The site on this target, a DNA-binding NarL/FixJ family response regulator from Granulicella aggregans, posed a problem of mixed chemistry: a binder had to cover exposed hydrocarbon on a helix while accommodating the charged and polar groups around it.

Target: MAKQILIHGADPVLLETRRQILSLNGFVVETVLDGSIPADLMQTKRPDLLVVCSSLPPDSQQRDIRASNALHPKIKCLVVAPRLDTSSEMLDADAVFHAFDGPERFVIQVRHWSTREMISPKLGAVRSLVLVAYPKG

Starting nanobody (VHH): EVQLVESGGGVVQPGGSLRLSCAASGSISSLNTMAWYRQAPGKQRELVALILTTGYTYSADSVKGRFTISRVNAKDTVYLQMNSLRPEDTALYYCYMLNFLRDDERGYWGQGTLVTVSS

Backbone model:
């Protein structure tokens, strides 16, 4: 069953571009441009992953992160960030994607976080990725 | 660095047609989005249409069925075919490119080309 992605951003061309990239990779994507995610949308749609774009003002980003965390069960949240010094713990988000890593890495991260059945904290998921990436050299 | 050069604007009667062109040059990613925006006097700039290098297109509801966006990837050139033009289509039309080389979410703008639809 295709994973459901909700993306919230303020740049319409970037938002539609990301929607199309994910759609070509097997995701079903809904977008919200500007403003706030409509009341109850996350509860009624229950996306597998919320993607919060850096084009949004910081207070809007934080509002989205808090809303996703307040749901029961919560909706996992991936924040797109322009700076390397931003961490998911600082934002209380499940993951951070650094946009200058490019669209291929974006798809990999969205697939990972939308398909993962996480029981442990976000740190556990990061450690799992690191373990897979360390071949004996 | 990307530079965008628009052309094809002009004055046309209602019901007429125009074709806008935008040529991109510089360091262009093989995956990018080109788009047309427009801004009428006293109004906010609005997205008209976009096209990815993959061929995917999107158009605003106000222009669907009348405007067609296309591109030639080998030339890094985008076109906007505007048919059945109406006075409300009068605006400065801007070419825009979202280029994914090294910048996270930075887009590039052209200088604009004026389209006037008057009877």
């Amino acid at each position: 069953m295709a994973k459901q992605i909700l993306i919230h951003g303020a740049d319409p061309v970037l938002l539609e571009t990301r929607r199309q990239i994910l759609s070509l990779n097997g995701f079903v994507v809904e977008t919200v441009l500007d403003g706030s995610i409509p009341a109850d949308l996350m509860q009624t749609k229950r996306p597998d992953l919320l993607v919060v774009c850096s084009s949004l003002p910081p207070d809007s980003q934080q509002r989205d992160i808090r809303a996703s965390n307040a749901l029961h069960p919560k909706i996992k949240c991936l924040v797109v960030a322009p700076r390397l010094d931003t961490s998911s713990e600082m934002l209380d988000a499940d993951a951070v994607f650094h946009a200058f890593d490019g669209p291929e890495r974006f798809v990999i991260q969205v697939r990972h976080w939308s398909t993962r059945e996480m029981i442990s904290p976000k740190l556990g998921a990061v450690r799992s990725l690191v373990l897979v990436a360390y071949p004996k050299g | 660095e990307v530079q965008l050069v628009e052309s094809g604007g002009g004055v046309v009667q209602p019901g007429g047609s125009l074709r806008l062109s935008c040529a991109a040059s510089g360091s262009i990613s093989s995956l990018n989005t080109m788009a047309w925006y427009r801004q009428a006097p006293g109004k906010q700039r609005e997205l008209v249409a976009l096209i990815l290098t993959t061929g995917y297109t999107y158009s605003a509801d106000s222009v669907k069925g009348r405007f067609t966006i296309s591109r030639v990837n080998a030339k890094d050139t985008v076109y906007l075919q505007m048919n059945s033009l109406r006075p409300e289509d009068t605006a400065l039309y801007y070419c825009y490119m979202l280029n994914f080389l090294r910048d996270d979410e930075r887009g590039y703008w052209g200088q604009g080309t004026l389209v006037t639809v008057s009877s």

All structures and binding effects were computed and would need experimental confirmation. Numbering ran sequentially along each chain, without an antibody scheme.

Initially, binder Thr33, Tyr37, Leu47, Leu50, Tyr96 and Leu98 surrounded target Val13, while binder Glu105 formed a salt bridge with target Arg18. Each mutant was compared with the parent sequence, the best design so far, and replaced it only if predicted to be better.

## Mutant 1

The L31F+D103E variant looked like a better binder in the prediction and became the parent sequence. In CDR1, Leu31 had rested on target Pro103; in a shifted pose, the larger Phe31 met target Thr17 and Ile21. In CDR3, Asp103 had lacked steady contacts, and Glu103 only grazed target Phe100. Neither substitution could be credited alone.

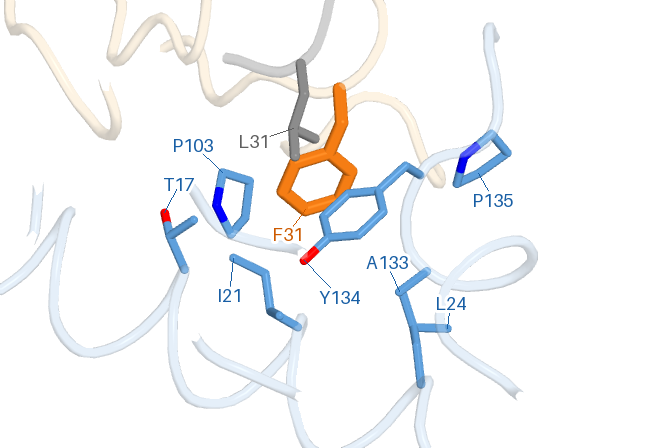
L31F, with the old side chain gray, the new one orange and target residues, including Thr17, Ile21 and Pro103, blue. Throughout, dashed lines are the polar contacts of just the one model drawn; the discussion ignores those that don't recur across predictions.

## Mutant 2

I28V+T53I+L101R was expected to raise affinity and was carried forward. Binder positions 28 and 53 made no steady contact before or after. Neither had Leu101, but Arg101 in CDR3 hydrogen-bonded to the backbone of target Phe100 and Asp101 and lay against Phe100 and Gly102. The pose moved again: binder Phe100 traded target Thr17 for Ile21, Phe97 and Gly102, and binder Phe31 lost its contacts. Arginine's reach plausibly helped, though it was not isolated here.

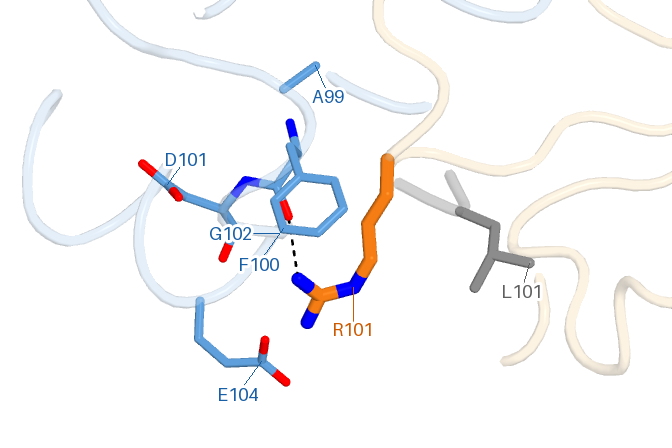
L101R near target Phe100, Asp101 and Gly102, with the old binder overlaid on the new pose.

## Mutant 3

For N99D, the computed call was stronger binding, and the substitution was kept. Neither side chain at this CDR3 position steadily touched the target, so any effect was presumably indirect. Binder Phe31 settled onto target Ile21, Pro103 and Val132, while binder Arg101 lost its bond to target Asp101.

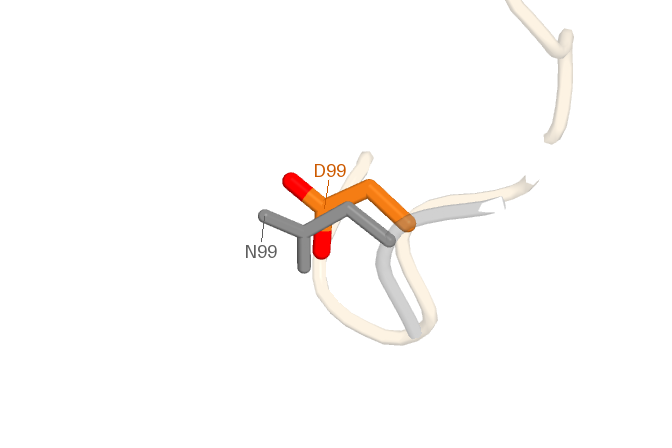
N99D, with no target residue close enough to draw.

## Mutant 4

Y96W+E103K hurt predicted binding severely and was discarded. No reliable pose emerged. In the parent sequence, binder Tyr96 hydrogen-bonded to target Asp11, and binder Glu103 now formed a salt bridge with target Arg83. Tryptophan lacked the hydroxyl and lysine reversed the charge; either could have been responsible.

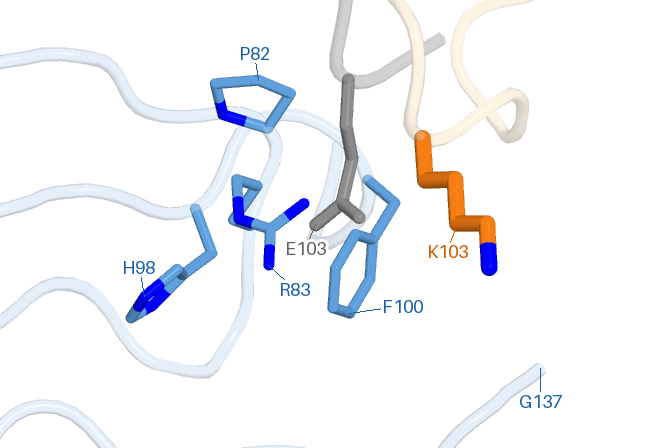
E103K near target Pro82, Arg83 and Phe100.

## Mutant 5

With R101G, modelled binding fell sharply. Binder Arg101 had bonded to the backbone of target Phe100 and covered Phe100 and Gly102; glycine merely brushed Phe100. Binder Phe100 also lost target Phe97, suggesting that arginine both gripped the target loop and steadied CDR3.

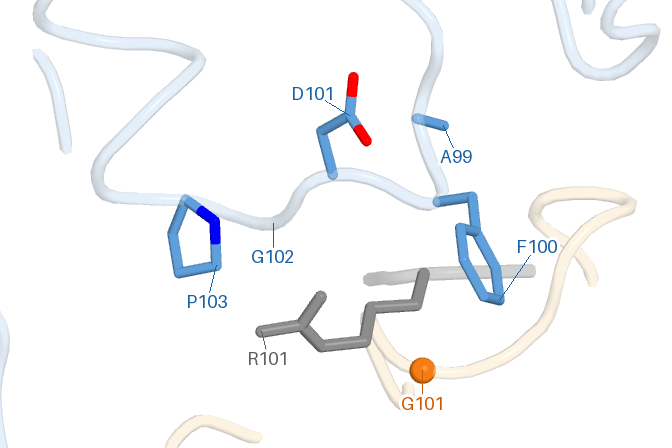
R101G beside target Phe100, Asp101 and Gly102.

## Mutant 6

The F31L+L50Y+R101S variant looked far worse in the prediction. Binder Phe31 had spanned target Ile21, Pro103, Val132 and Tyr134, whereas leucine only skimmed Glu104. Binder Ser101 made no steady contact. In CDR2, Tyr50 kept leucine's contacts with target Val13 and Glu16, so the shortened side chains were likelier, though unproven, causes.

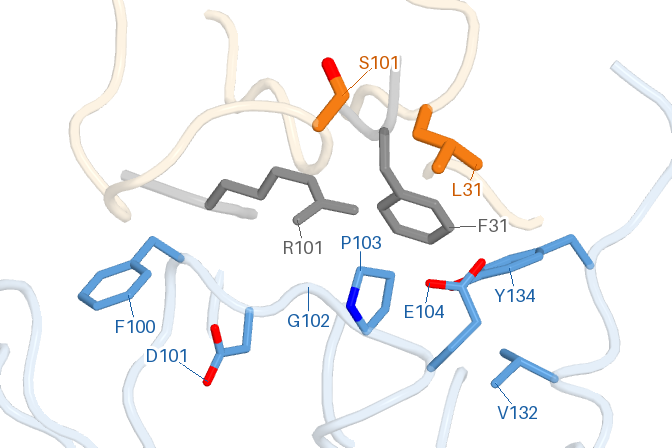
F31L and R101S near target Phe100, Pro103, Val132 and Tyr134.

## Mutant 7

L98S was expected to lower affinity greatly and gave no trustworthy pose. Leu98 in CDR3 had covered target Val13 and Leu14, a greasy patch that small, polar serine probably could not bury.

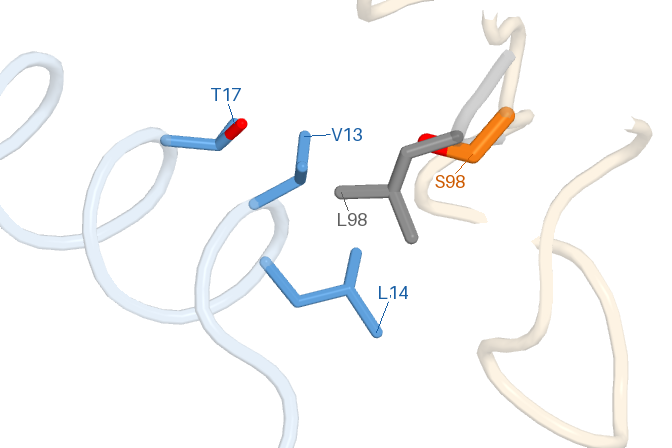
L98S beside target Val13, Leu14 and Thr17.

## Mutant 8

For F31L+I53V+E103D, the computed call was much weaker binding. Each binder side chain shrank. Leu31 scarcely reached target Pro103, Val53 lost the contact Ile53 had acquired with target Pro135, and Asp103 grazed target Pro82 and Arg83 without the salt bridge. Their separate costs were unresolved.

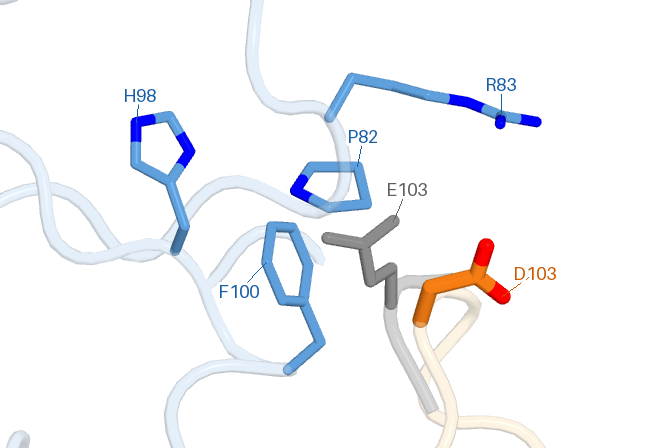
E103D near target Pro82, Arg83 and Phe100.

## Mutant 9

R101G+E103D hurt predicted binding badly. Binder Gly101 again lost the backbone bond. Binder Asp103 touched target Phe100 but no longer paired with Arg83, presumably because it was a methylene shorter. R101G had been very costly alone, so aspartate's share remained uncertain.

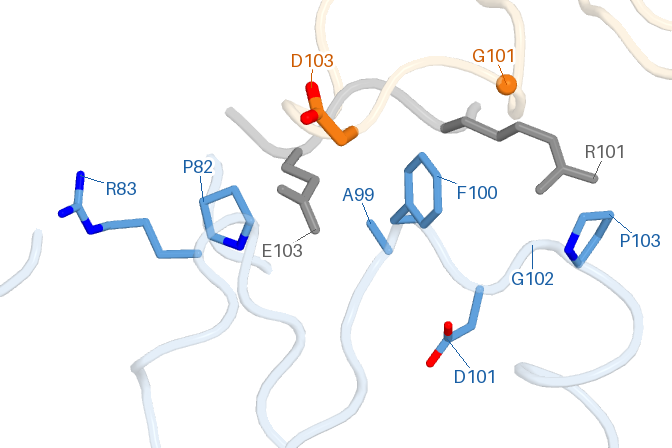
E103D and R101G near target Arg83, Phe100 and Gly102.

## Mutant 10

With T33V, modelled binding dropped steeply, and no dependable pose was found. Thr33 in CDR1 had touched target Val13 and hydrogen-bonded to target Thr17. Valine was similar in size but had a methyl in place of the hydroxyl, which pointed to that bond as important.

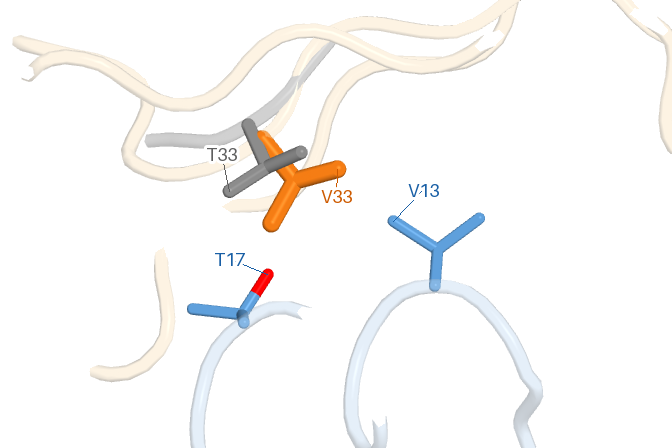
T33V near target Val13 and Thr17, with the mutant overlaid on the earlier pose.

## Mutant 11

The Y96F variant looked like a far poorer binder in the prediction. The binder's ring still lay on target Val13, but the hydrogen bond to target Asp11 vanished. As only the hydroxyl had been removed, that bond probably helped anchor the nanobody.

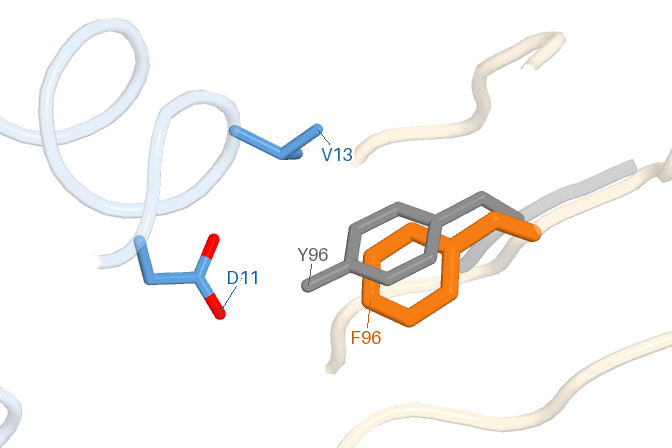
Y96F beside target Asp11 and Val13.

## Mutant 12

F31N was expected to reduce affinity substantially. Binder Asn31 made no steady contact, abandoning target Ile21, Pro103, Val132 and Tyr134. A short amide seemed poorly suited to this largely nonpolar surface.

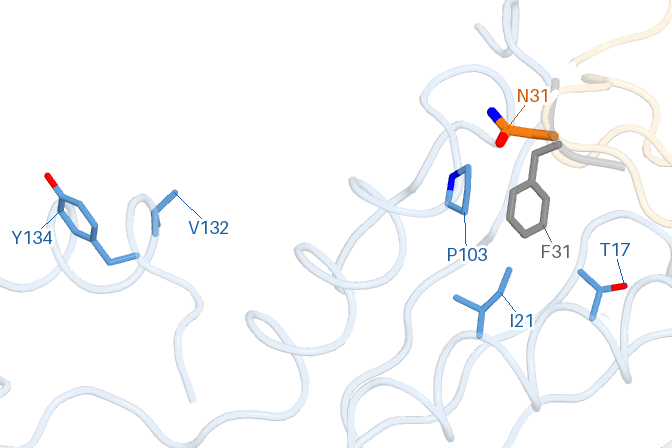
F31N near target Ile21, Pro103, Val132 and Tyr134.

## Mutant 13

For F31P, the computed call was far weaker binding. Binder Pro31 retained only target Pro103 from phenylalanine's contacts. Together with the leucine and asparagine mutants, this suggested that the position needed a broad ring as well as nonpolar character.

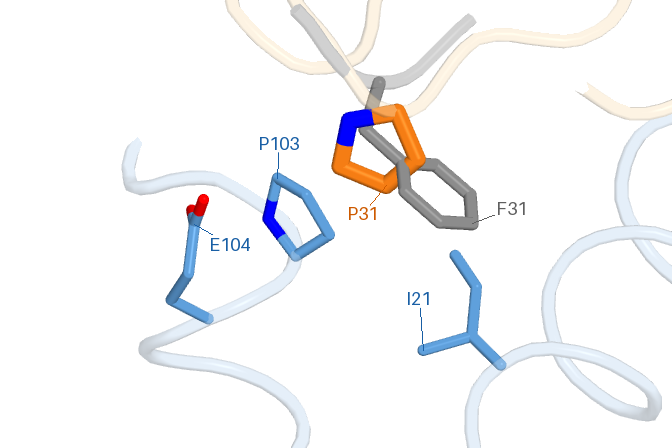
F31P near target Ile21 and Pro103, with the old binder overlaid on the new pose.

## Mutant 14

F100I hurt predicted binding greatly. Binder Phe100 had nestled among target Ile21, Phe97, Gly102, Pro103 and Phe106; isoleucine touched only Leu14 and Pro103. Neighboring binder Arg101 and Glu103 both lost contact with target Phe100. The smaller, branched side chain apparently could not fill the aromatic-lined pocket.

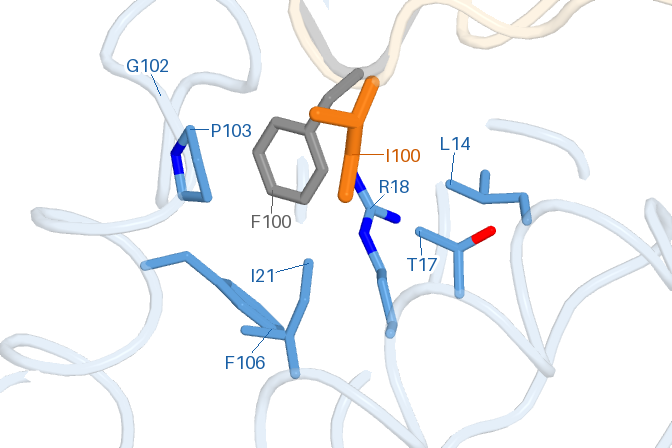
F100I among target Leu14, Ile21, Pro103 and Phe106.

## Mutant 15

With Y96F+F100M+R101Y, modelled binding went far down. Binder Phe96 again lost the bond to target Asp11. Binder Met100 touched target Leu14, Thr17 and Pro103 but missed the pocket's aromatic residues. Binder Tyr101 lay on target Gly102 and Pro103 and bonded to Glu104 instead of the Phe100 backbone. Since Y96F was damaging alone, the other substitutions could not be judged separately.

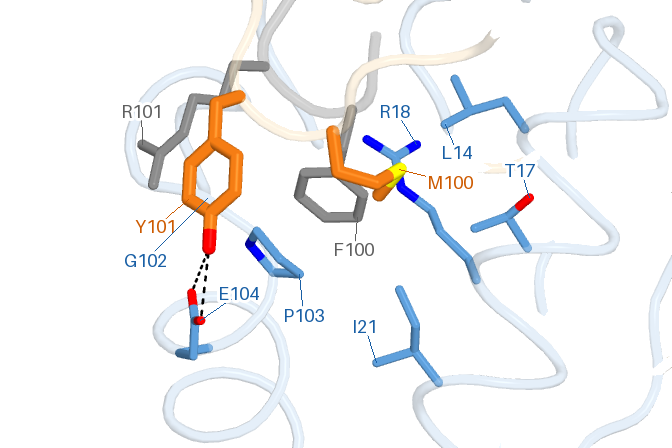
F100M and R101Y near target Leu14, Thr17, Pro103 and Glu104.

## Mutant 16

The G55D+L98Y variant looked much worse in the prediction. Position 55 in CDR2 had no steady contact either way. Binder Tyr98 kept target Leu14 but lost Val13. It may have fitted less snugly than leucine, although replacing the flexible glycine could also have mattered.

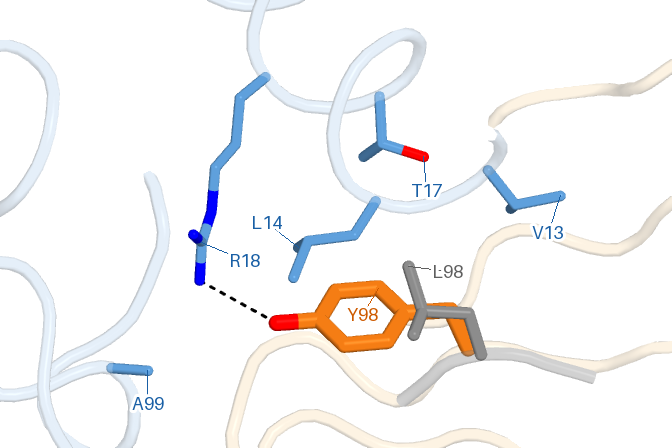
L98Y beside target Val13, Leu14 and Thr17.

## The best design

Mutant 3 was best overall, carrying I28V+L31F+T53I+N99D+L101R+D103E. Its interface was confidently modelled, and it was predicted to bind far better than the start.

Final sequence: EVQLVESGGGVVQPGGSLRLSCAASGSVSSFNTMAWYRQAPGKQRELVALILITGYTYSADSVKGRFTISRVNAKDTVYLQMNSLRPEDTALYYCYMLDFRREDERGYWGQGTLVTVSS

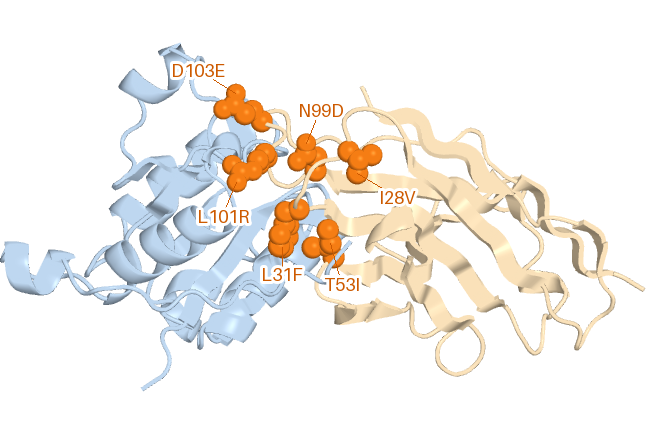
The final complex, with the target pale blue, the binder pale orange and side chains differing from the start as orange spheres.

The predictions favored phenylalanine at binder positions 31 and 100, covering the nonpolar surfaces around target Ile21 and Pro103, and leucine at 98 over target Val13 and Leu14. They favored hydroxyls on binder Thr33 and Tyr96, bonding to target Thr17 and Asp11, and a long hydrogen-bond donor, binder Arg101, at the target Phe100 backbone. Binder Asp99 was preferred without a direct contact to explain it.

Binder Glu103 reached target Arg83, though it was never varied alone. Binder Glu105, which paired with target Arg18 and bonded to Ser54 and Ser55, went untested. The changes to avoid, by these predictions, were shrinking the aromatic anchors, removing either hydroxyl, making position 98 small and polar, stripping the side chain from 101 and, less certainly, shortening Glu103 or reversing its charge.